Editing a nanobody against a PhnB-like protein

The target was a PhnB-like domain-containing protein from Bacillales.

Target sequence: MGIQLNPYLMSTDAKGQANFYVEALGGEILTLKTYGETPGTPEAIKDKVMHLAVKVAGSNMLMMSDTLEQTPVNTSISLALTYDNEEEAKEIYAKLGEGGEFKHPFEKQVWGEYYGDLVDKYGVTWMVTAP

Starting nanobody, numbered sequentially rather than by an antibody scheme: QWQLVESGGGLVQAGGSLRLSCTASGFSVSSSFMGWYRQTAGNEREWVAHINPVGGTAYADSVKGRFTISRDNAKNTVYLQMNSLKPEDTAVYYCAAYQFPGTISYEYWGQGTPVTVSS

Folding the sequences together gives this model.
């Protein structure tokens, strides 16, 4: 393993969000630690995720934590997926957008590639491309 | 070689203040989940406060409003500012760090610093 860059997401339901991405993109949750795994944690937060790492869309790894007191809003970052096949890309575009908002429909653009984008039900913006 | 070293404990009168420090070597506090815990004789260690890598904090109800966790990345140090101390805050205070590089998780603990609050 060389140098890596991994998006770190804050969530109000990190475990649910990670499972949603596994269902939509393929992959698996690699590690998960809850606040309840530390000493003397109150019942109200014991199931909140301190940290998880999830592998999705091949070998890409995302990391997440649950917010405990405030939910940050972050709309300045989008995650881009590049697929080799437009039929597969269209399928994952539809799955990621379930419960969210499709912004630009997934269709062929004037420059020859397929492109679409969406905001998923957890508020994350995705851009999906294919040749 | 990694290390966590707590300091700043001691004897203080009720109503007083102390600032505990936890300095890390061998790893960065800025990329770690850092926490303070405390333990009284005959009891299990209990959570006091956490700070995550993006600066989010949380506190046990018993200390909320009186204690503040903070981080100084340049000094590789985490602090616990303890104000309005009560005799029931008397305990040994431990610093802990949790790291999650790749698929591995690490857990580090300091040796503890005793705090005594007299009435």
């Amino acid at each position: 393993m060389g140098i890596q860059l991994n998006p770190y997401l804050m969530s109000t339901d990190a475990k649910g969000q990670a499972n949603f991405y596994v269902e939509a993109l393929g992959g698996e949750i690699l590690t998960l630690k809850t606040y309840g795994e530390t000493p003397g944690t109150p019942e109200a937060i014991k199931d909140k995720v301190m940290h998880l790492a999830v592998k999705v869309a091949g070998s890409n790894m995302l990391m997440m934590s649950d917010t405990l007191e405030q939910t940050p809003v972050n709309t300045s970052i989008s995650l881009a997926l590049t697929y080799d096949n437009e039929e597969e890309a269209k399928e994952i575009y539809a799955k990621l957008g379930e419960g969210g908002e499709f912004k630009h429909p997934f269709e062929k653009q004037v420059w020859g590639e397929y492109y679409g984008d969406l905001v998923d039900k957890y508020g994350v913006t995705w851009m999906v491309t294919a040749p | 070689q990694w290390q966590l070293v707590e300091s700043g404990g001691g004897l203080v009168q009720a109503g007083g203040s102390l600032r505990l420090s936890c300095t890390a070597s061998g790893f960065s506090v800025s990329s770690s989940f850092m926490g303070w815990y405390r333990q009284t004789a005959g009891n299990e260690r209990e959570w006091v406060a956490h700070i995550n890598p993006v600066g989010g904090t949380a506190y046990a109800d018993s200390v909320k409003g009186r204690f503040t966790i903070s981080r100084d990345n340049a000094k590789n140090t985490v602090y616990l500012q303890m104000n309005s101390l009560k005799p029931e805050d008397t305990a040994v205070y431990y610093c802990a760090a949790y790291q999650f590089p790749g698929t591995i998780s690490y857990e580090y603990w300091g040796q503890g610093t005793p705090v005594t609050v007299s009435s």

Every structure and binding outcome here is a prediction from a modeled interface, and none was measured.

The first mutant carried F100T in the binder's CDR3, an edit expected to weaken the complex greatly. F100 had rested against the target's strand residues K33, M50 and H51. The threonine mutant could not be placed reliably, so its contacts were unknown, but a small polar side chain probably could not cover the surface that the phenyl ring had. The starting design remained the incumbent, the best design so far.

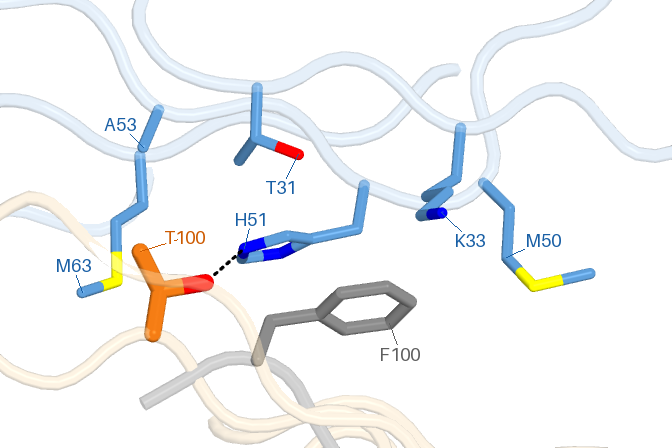
F100T is shown with the old side chain in gray, the new one in orange and target residues, including K33, M50 and H51, in blue. Only one of the repeated predictions is pictured each time, with dashes for its possible hydrogen bonds; only those that persist from model to model count as bonds in the text.

Per the model, binding after T103V, also in CDR3, moved neither up nor down to any clear degree. Threonine and valine both leaned on the target's strand residue L30. They have nearly the same branched shape, which suggested that shape mattered more here than the hydroxyl. The incumbent kept T103.

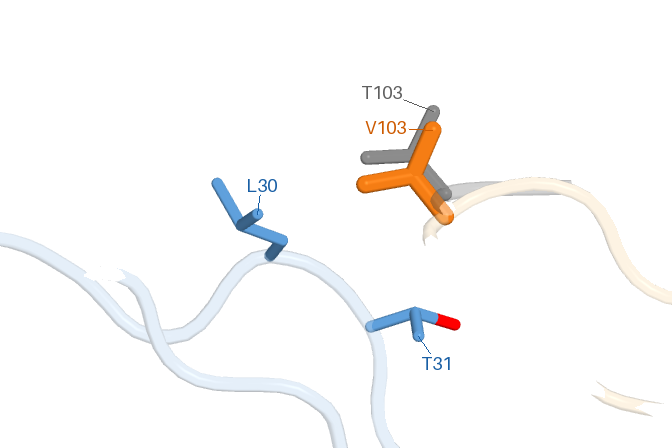
T103V is shown beside target residues L30 and T31.

For N52D in CDR2, predicted binding was higher. The asparagine had only grazed target M10, whereas the aspartate formed a hydrogen bond to the backbone of L68 in a target loop. A carboxylate is a good acceptor for a backbone amide and may have helped seat the binder there. Elsewhere, binder T57 gained a hydrogen bond to target E69, and binder W47 gained contact with target G40 and T41. This mutant became the incumbent.

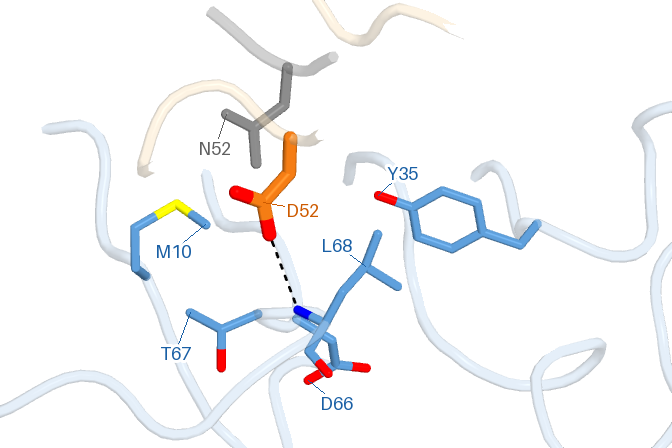
N52D is shown with target M10, Y35 and D66 through L68.

The CDR1 edit F33M was expected to leave the complex about as strong as before. In the incumbent, binder F33 touched the target's strand residues M50 and S65. Methionine kept only the M50 contact, while binder T57 gained a backbone hydrogen bond to target E69 and binder A58 met target I45. These changes may have balanced out, and the edit was not kept.

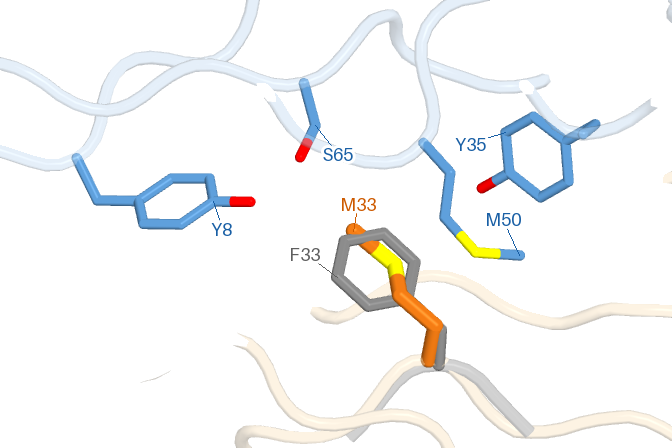
F33M is shown among target residues Y8, Y35, M50 and S65.

Modeled binding after F100E moved sharply downward relative to the incumbent. Glutamate still reached target H51 but gave up the ring's contacts with target K33 and M50. Although a lysine lay nearby, no salt bridge appeared. The site seemed to favor a nonpolar face against the methionine and the lysine's carbon chain, and F100 stayed.

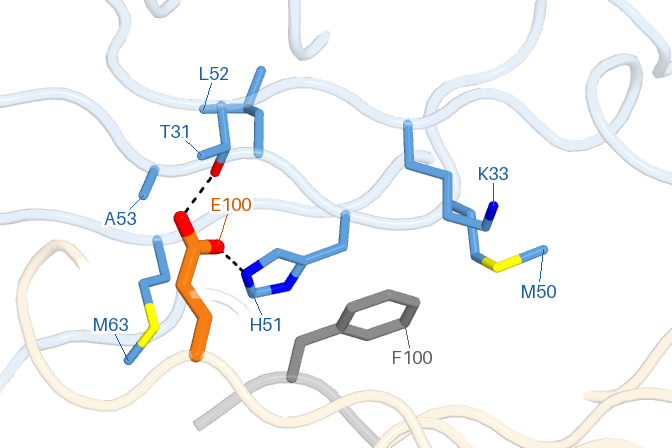
F100E is shown with nearby target residues, including K33, M50 and H51.

For F100W, predicted binding was far lower. The phenylalanine's fit against target K33, M50 and H51 gave way to a complex too uncertain to interpret. Tryptophan is aromatic too, so aromatic character alone was apparently not enough. Together with the threonine and glutamate results, this pointed to a site matched to the size and shape of phenylalanine, which was retained.

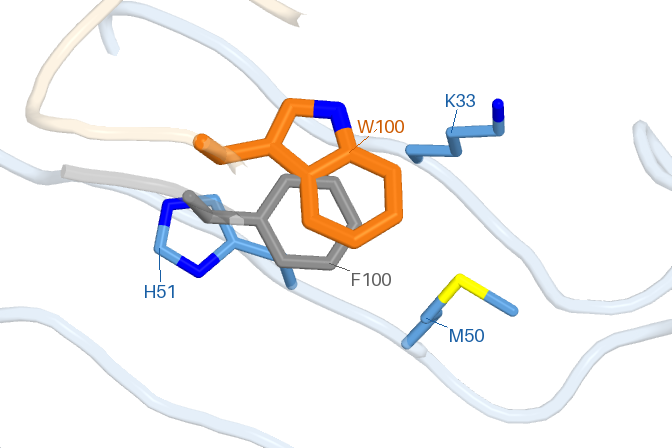
F100W is shown against target K33, M50 and H51.

G56W in CDR2 was expected to weaken the complex. Glycine had only brushed target L68 and E69, while tryptophan lay against target T67, E69 and P72. However, the hydrogen bonds from binder D52 to target L68 and from binder T57 to target E69 disappeared, as did the contact of binder F33 with target S65. The new packing apparently did not repay what it displaced, and the edit was dropped.

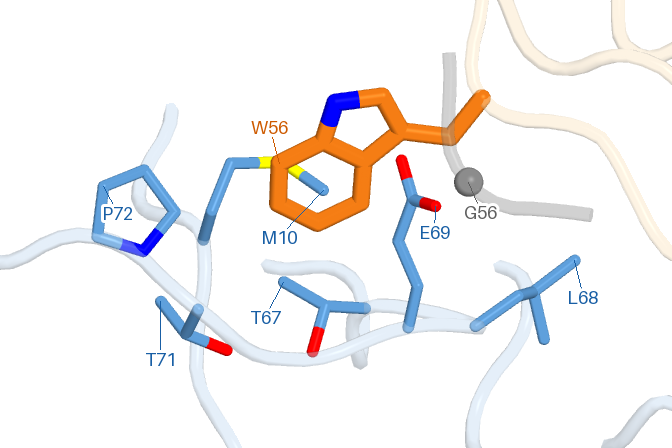
G56W is shown near target T67, L68, E69 and P72.

Per the model, G56S sent binding steeply downward. Serine kept a faint contact with target L68 and lost glycine's equally faint one with E69, too small a change to explain the result. Since serine fared worse than tryptophan, bulk alone was an unlikely cause. One possibility was that CDR2 needed a backbone conformation that glycine adopts most easily. G56 remained.

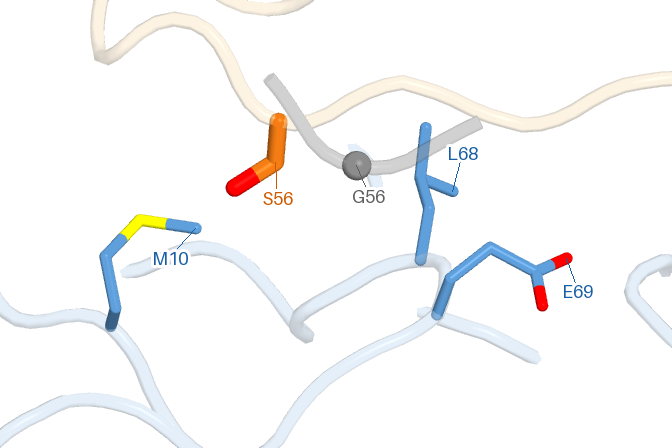
G56S is shown with target M10, L68 and E69.

For T103W, computed binding was much lower. In the incumbent, the threonine sat against the target's strand residues L30 and T31, and tryptophan left both for target M61. Given that valine had been tolerated, this CDR3 position seemed to suit a compact branched side chain and to lack a good seat for a large ring. The incumbent was unchanged.

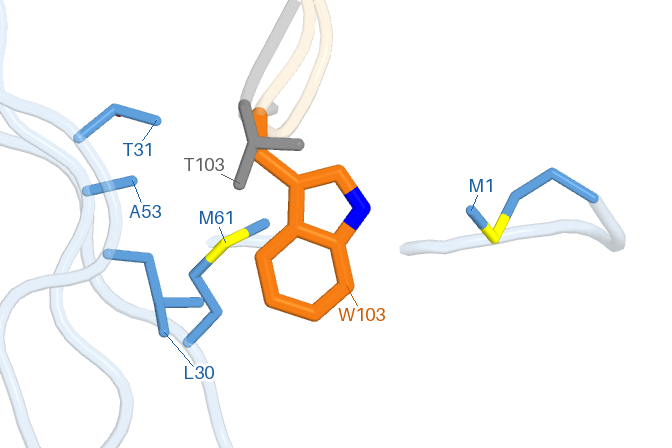
T103W is shown with target residues including L30, T31 and M61.

The CDR2 edit V54Y was predicted to weaken the complex. Tyrosine touched the target's strand residue M10 just as valine had, so the differences lay elsewhere. Binder D52 lost its hydrogen bond to target L68, and the binder's framework residue Y37 lost its hydrogen bond to target T38 and its contact with P39. Binder E44 and W47 picked up contacts with target P39 and T38, respectively. The larger ring may have shifted the whole binder, and V54 was kept.

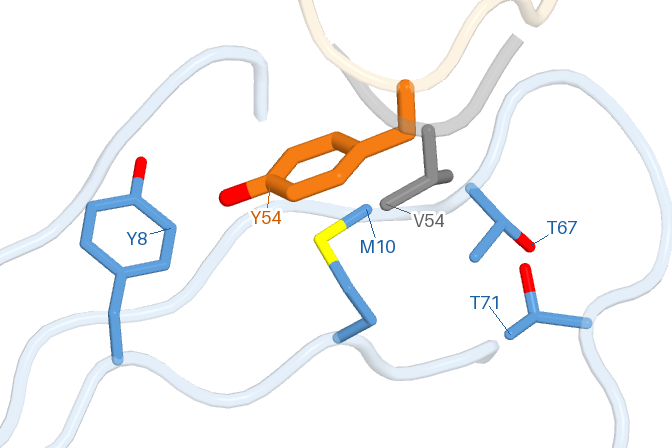
V54Y is shown near target Y8, M10, T67 and T71.

In the model, binding after P53L in CDR2 moved upward. Proline had made no lasting contact with the target, whereas leucine reached Y8 on a target strand. A nonpolar side chain against an aromatic ring was a plausible source of the gain, though releasing proline's constraint on the backbone could also have contributed. The mutant, carrying N52D and P53L, became the incumbent.

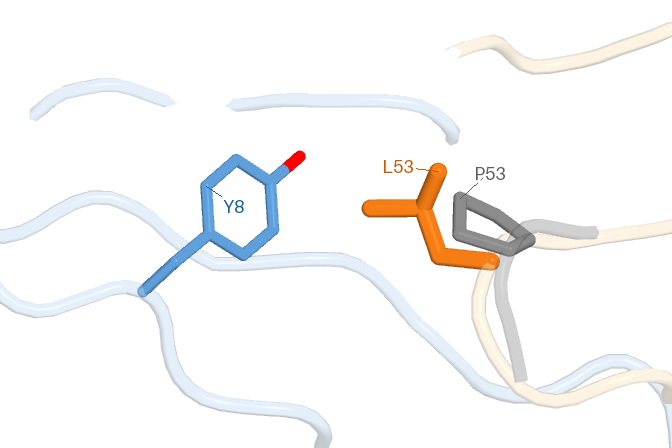
P53L is shown beside target Y8.

For T57V in CDR2, predicted binding was about steady. Threonine had formed a hydrogen bond to the target's loop residue E69, and valine held the same residue through a backbone hydrogen bond. The link survived without a hydroxyl, which may explain why the swap mattered so little. T57 stayed in the incumbent.

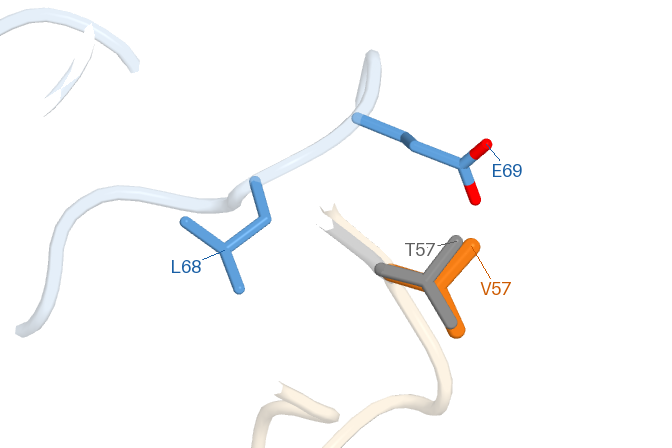
T57V is shown with target L68 and E69.

D52R was expected to weaken the complex severely. Aspartate had both touched target L68 and hydrogen-bonded to its backbone, while arginine lay against target M10 instead. Binder F33 traded target S65 for Y35, and binder R45 gained a main-chain hydrogen bond with target G40, without making up the loss. Arginine's long, positive side chain donates hydrogen bonds and probably could not replace a short acceptor. The edit was discarded.

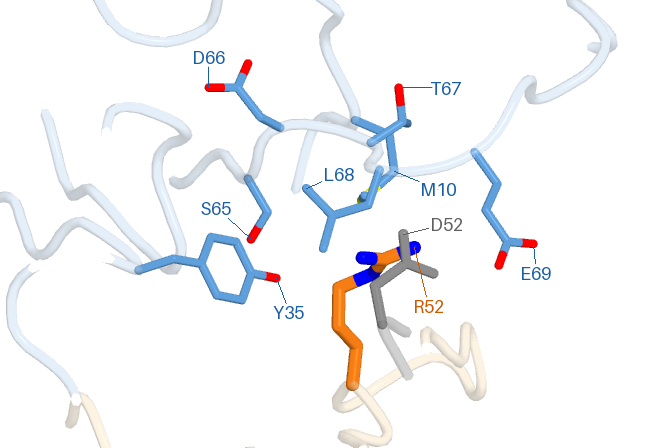
D52R is shown with target M10, Y35 and S65 through E69.

Per the model, binding rose after S105E in CDR3. Serine had had no consistent contact with the target, but the longer glutamate lay along the target's strand residue K33 and formed a salt bridge with it. Binder Y98 and F100 already touched that lysine, so the edit appeared to add a charge partner to existing packing. S105E joined N52D and P53L in the new incumbent.

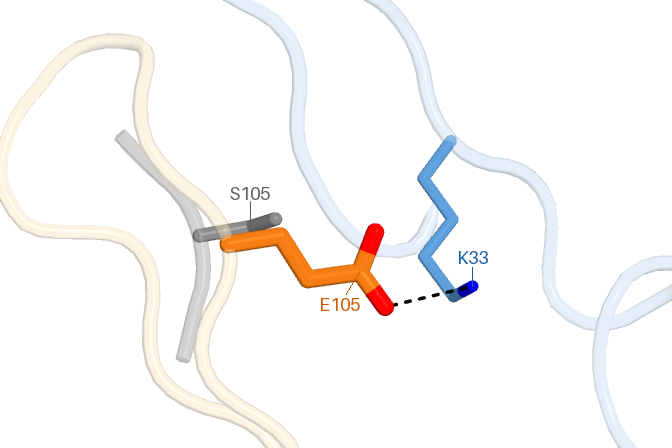
S105E is shown beside target K33.

For D52I, modeled binding was far lower. Like arginine, isoleucine met target M10 and lost both the hydrogen bond and the packing with target L68. Binder W47 also lost its hydrogen bond to target T38 and its contacts with P39 and G40. Asparagine, arginine and isoleucine had all lacked the bond to the L68 backbone and all ranked below aspartate, supporting the inference that this bond helped position the binder. D52 was retained.

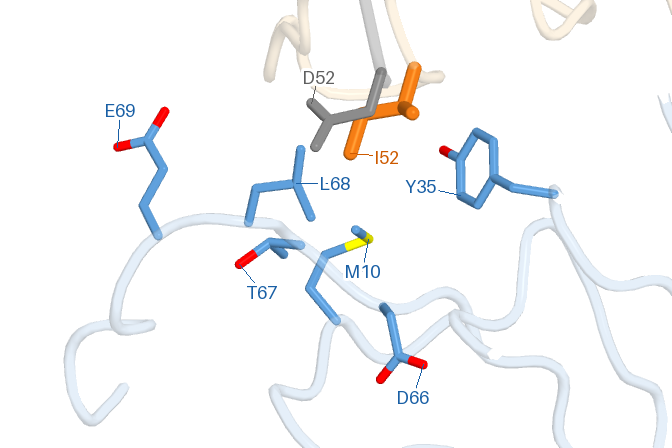
D52I is shown with target M10, Y35 and D66 through E69.

T57V, made this time on the incumbent that carried S105E, was expected to leave the strength of the complex essentially unchanged. Threonine's hydrogen bond to target E69 again gave way to a backbone hydrogen bond. The hydroxyl seemed dispensable in both backgrounds, but removing it offered no clear advantage, and the edit was not carried forward.

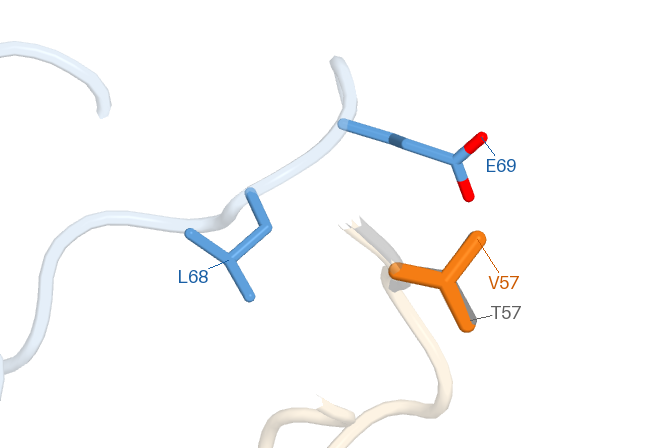
T57V is shown next to the target's L68 and E69.

The best design overall combined N52D, P53L and S105E. It ranked far above the start in predicted binding, and its interface was modeled with confidence.

Final sequence: QWQLVESGGGLVQAGGSLRLSCTASGFSVSSSFMGWYRQTAGNEREWVAHIDLVGGTAYADSVKGRFTISRDNAKNTVYLQMNSLKPEDTAVYYCAAYQFPGTIEYEYWGQGTPVTVSS

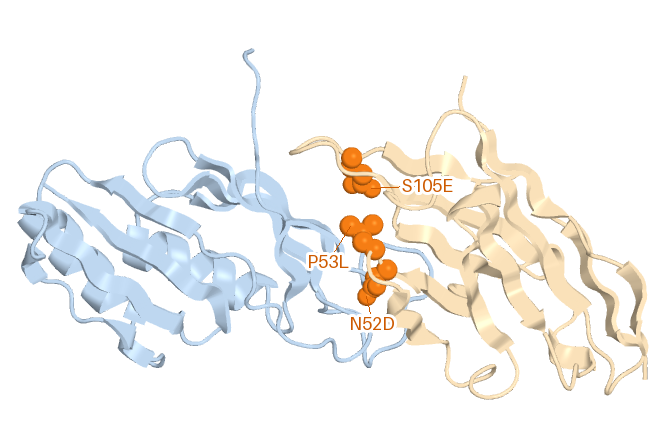
The whole final complex is shown with the target in pale blue, the binder in pale orange and the side chains that differ from the start as orange spheres.

Against the target's strands, the predictions favored a phenylalanine at binder position 100, covering target K33, M50 and H51, and a glutamate at 105 to pair with that lysine. Binder position 103 suited a compact threonine or valine beside target L30, and position 33 accepted phenylalanine or methionine against target M50. In CDR2, they favored aspartate at 52 for the target's L68 backbone, leucine at 53 for target Y8, valine over tyrosine at 54 beside target M10, and glycine at 56. Either threonine or valine served at 57.

Other binder residues carried the modeled interface but were never varied. Framework residues Y37, W47 and W109 held the target loop around P39, while H50 met target Y35 and A58 touched target I45 and L68. In CDR3, Y98 spanned target K33, T38 and M50, and G102 made a backbone hydrogen bond to target H51.

The predictions argued against replacing binder F100, D52 or G56, and against large rings at 54 or 103. They favored preserving those close fits while giving binder positions with little target contact a side chain that complemented its neighbor: an acceptor for a backbone amide, a nonpolar group for a ring, or an acid for a lysine.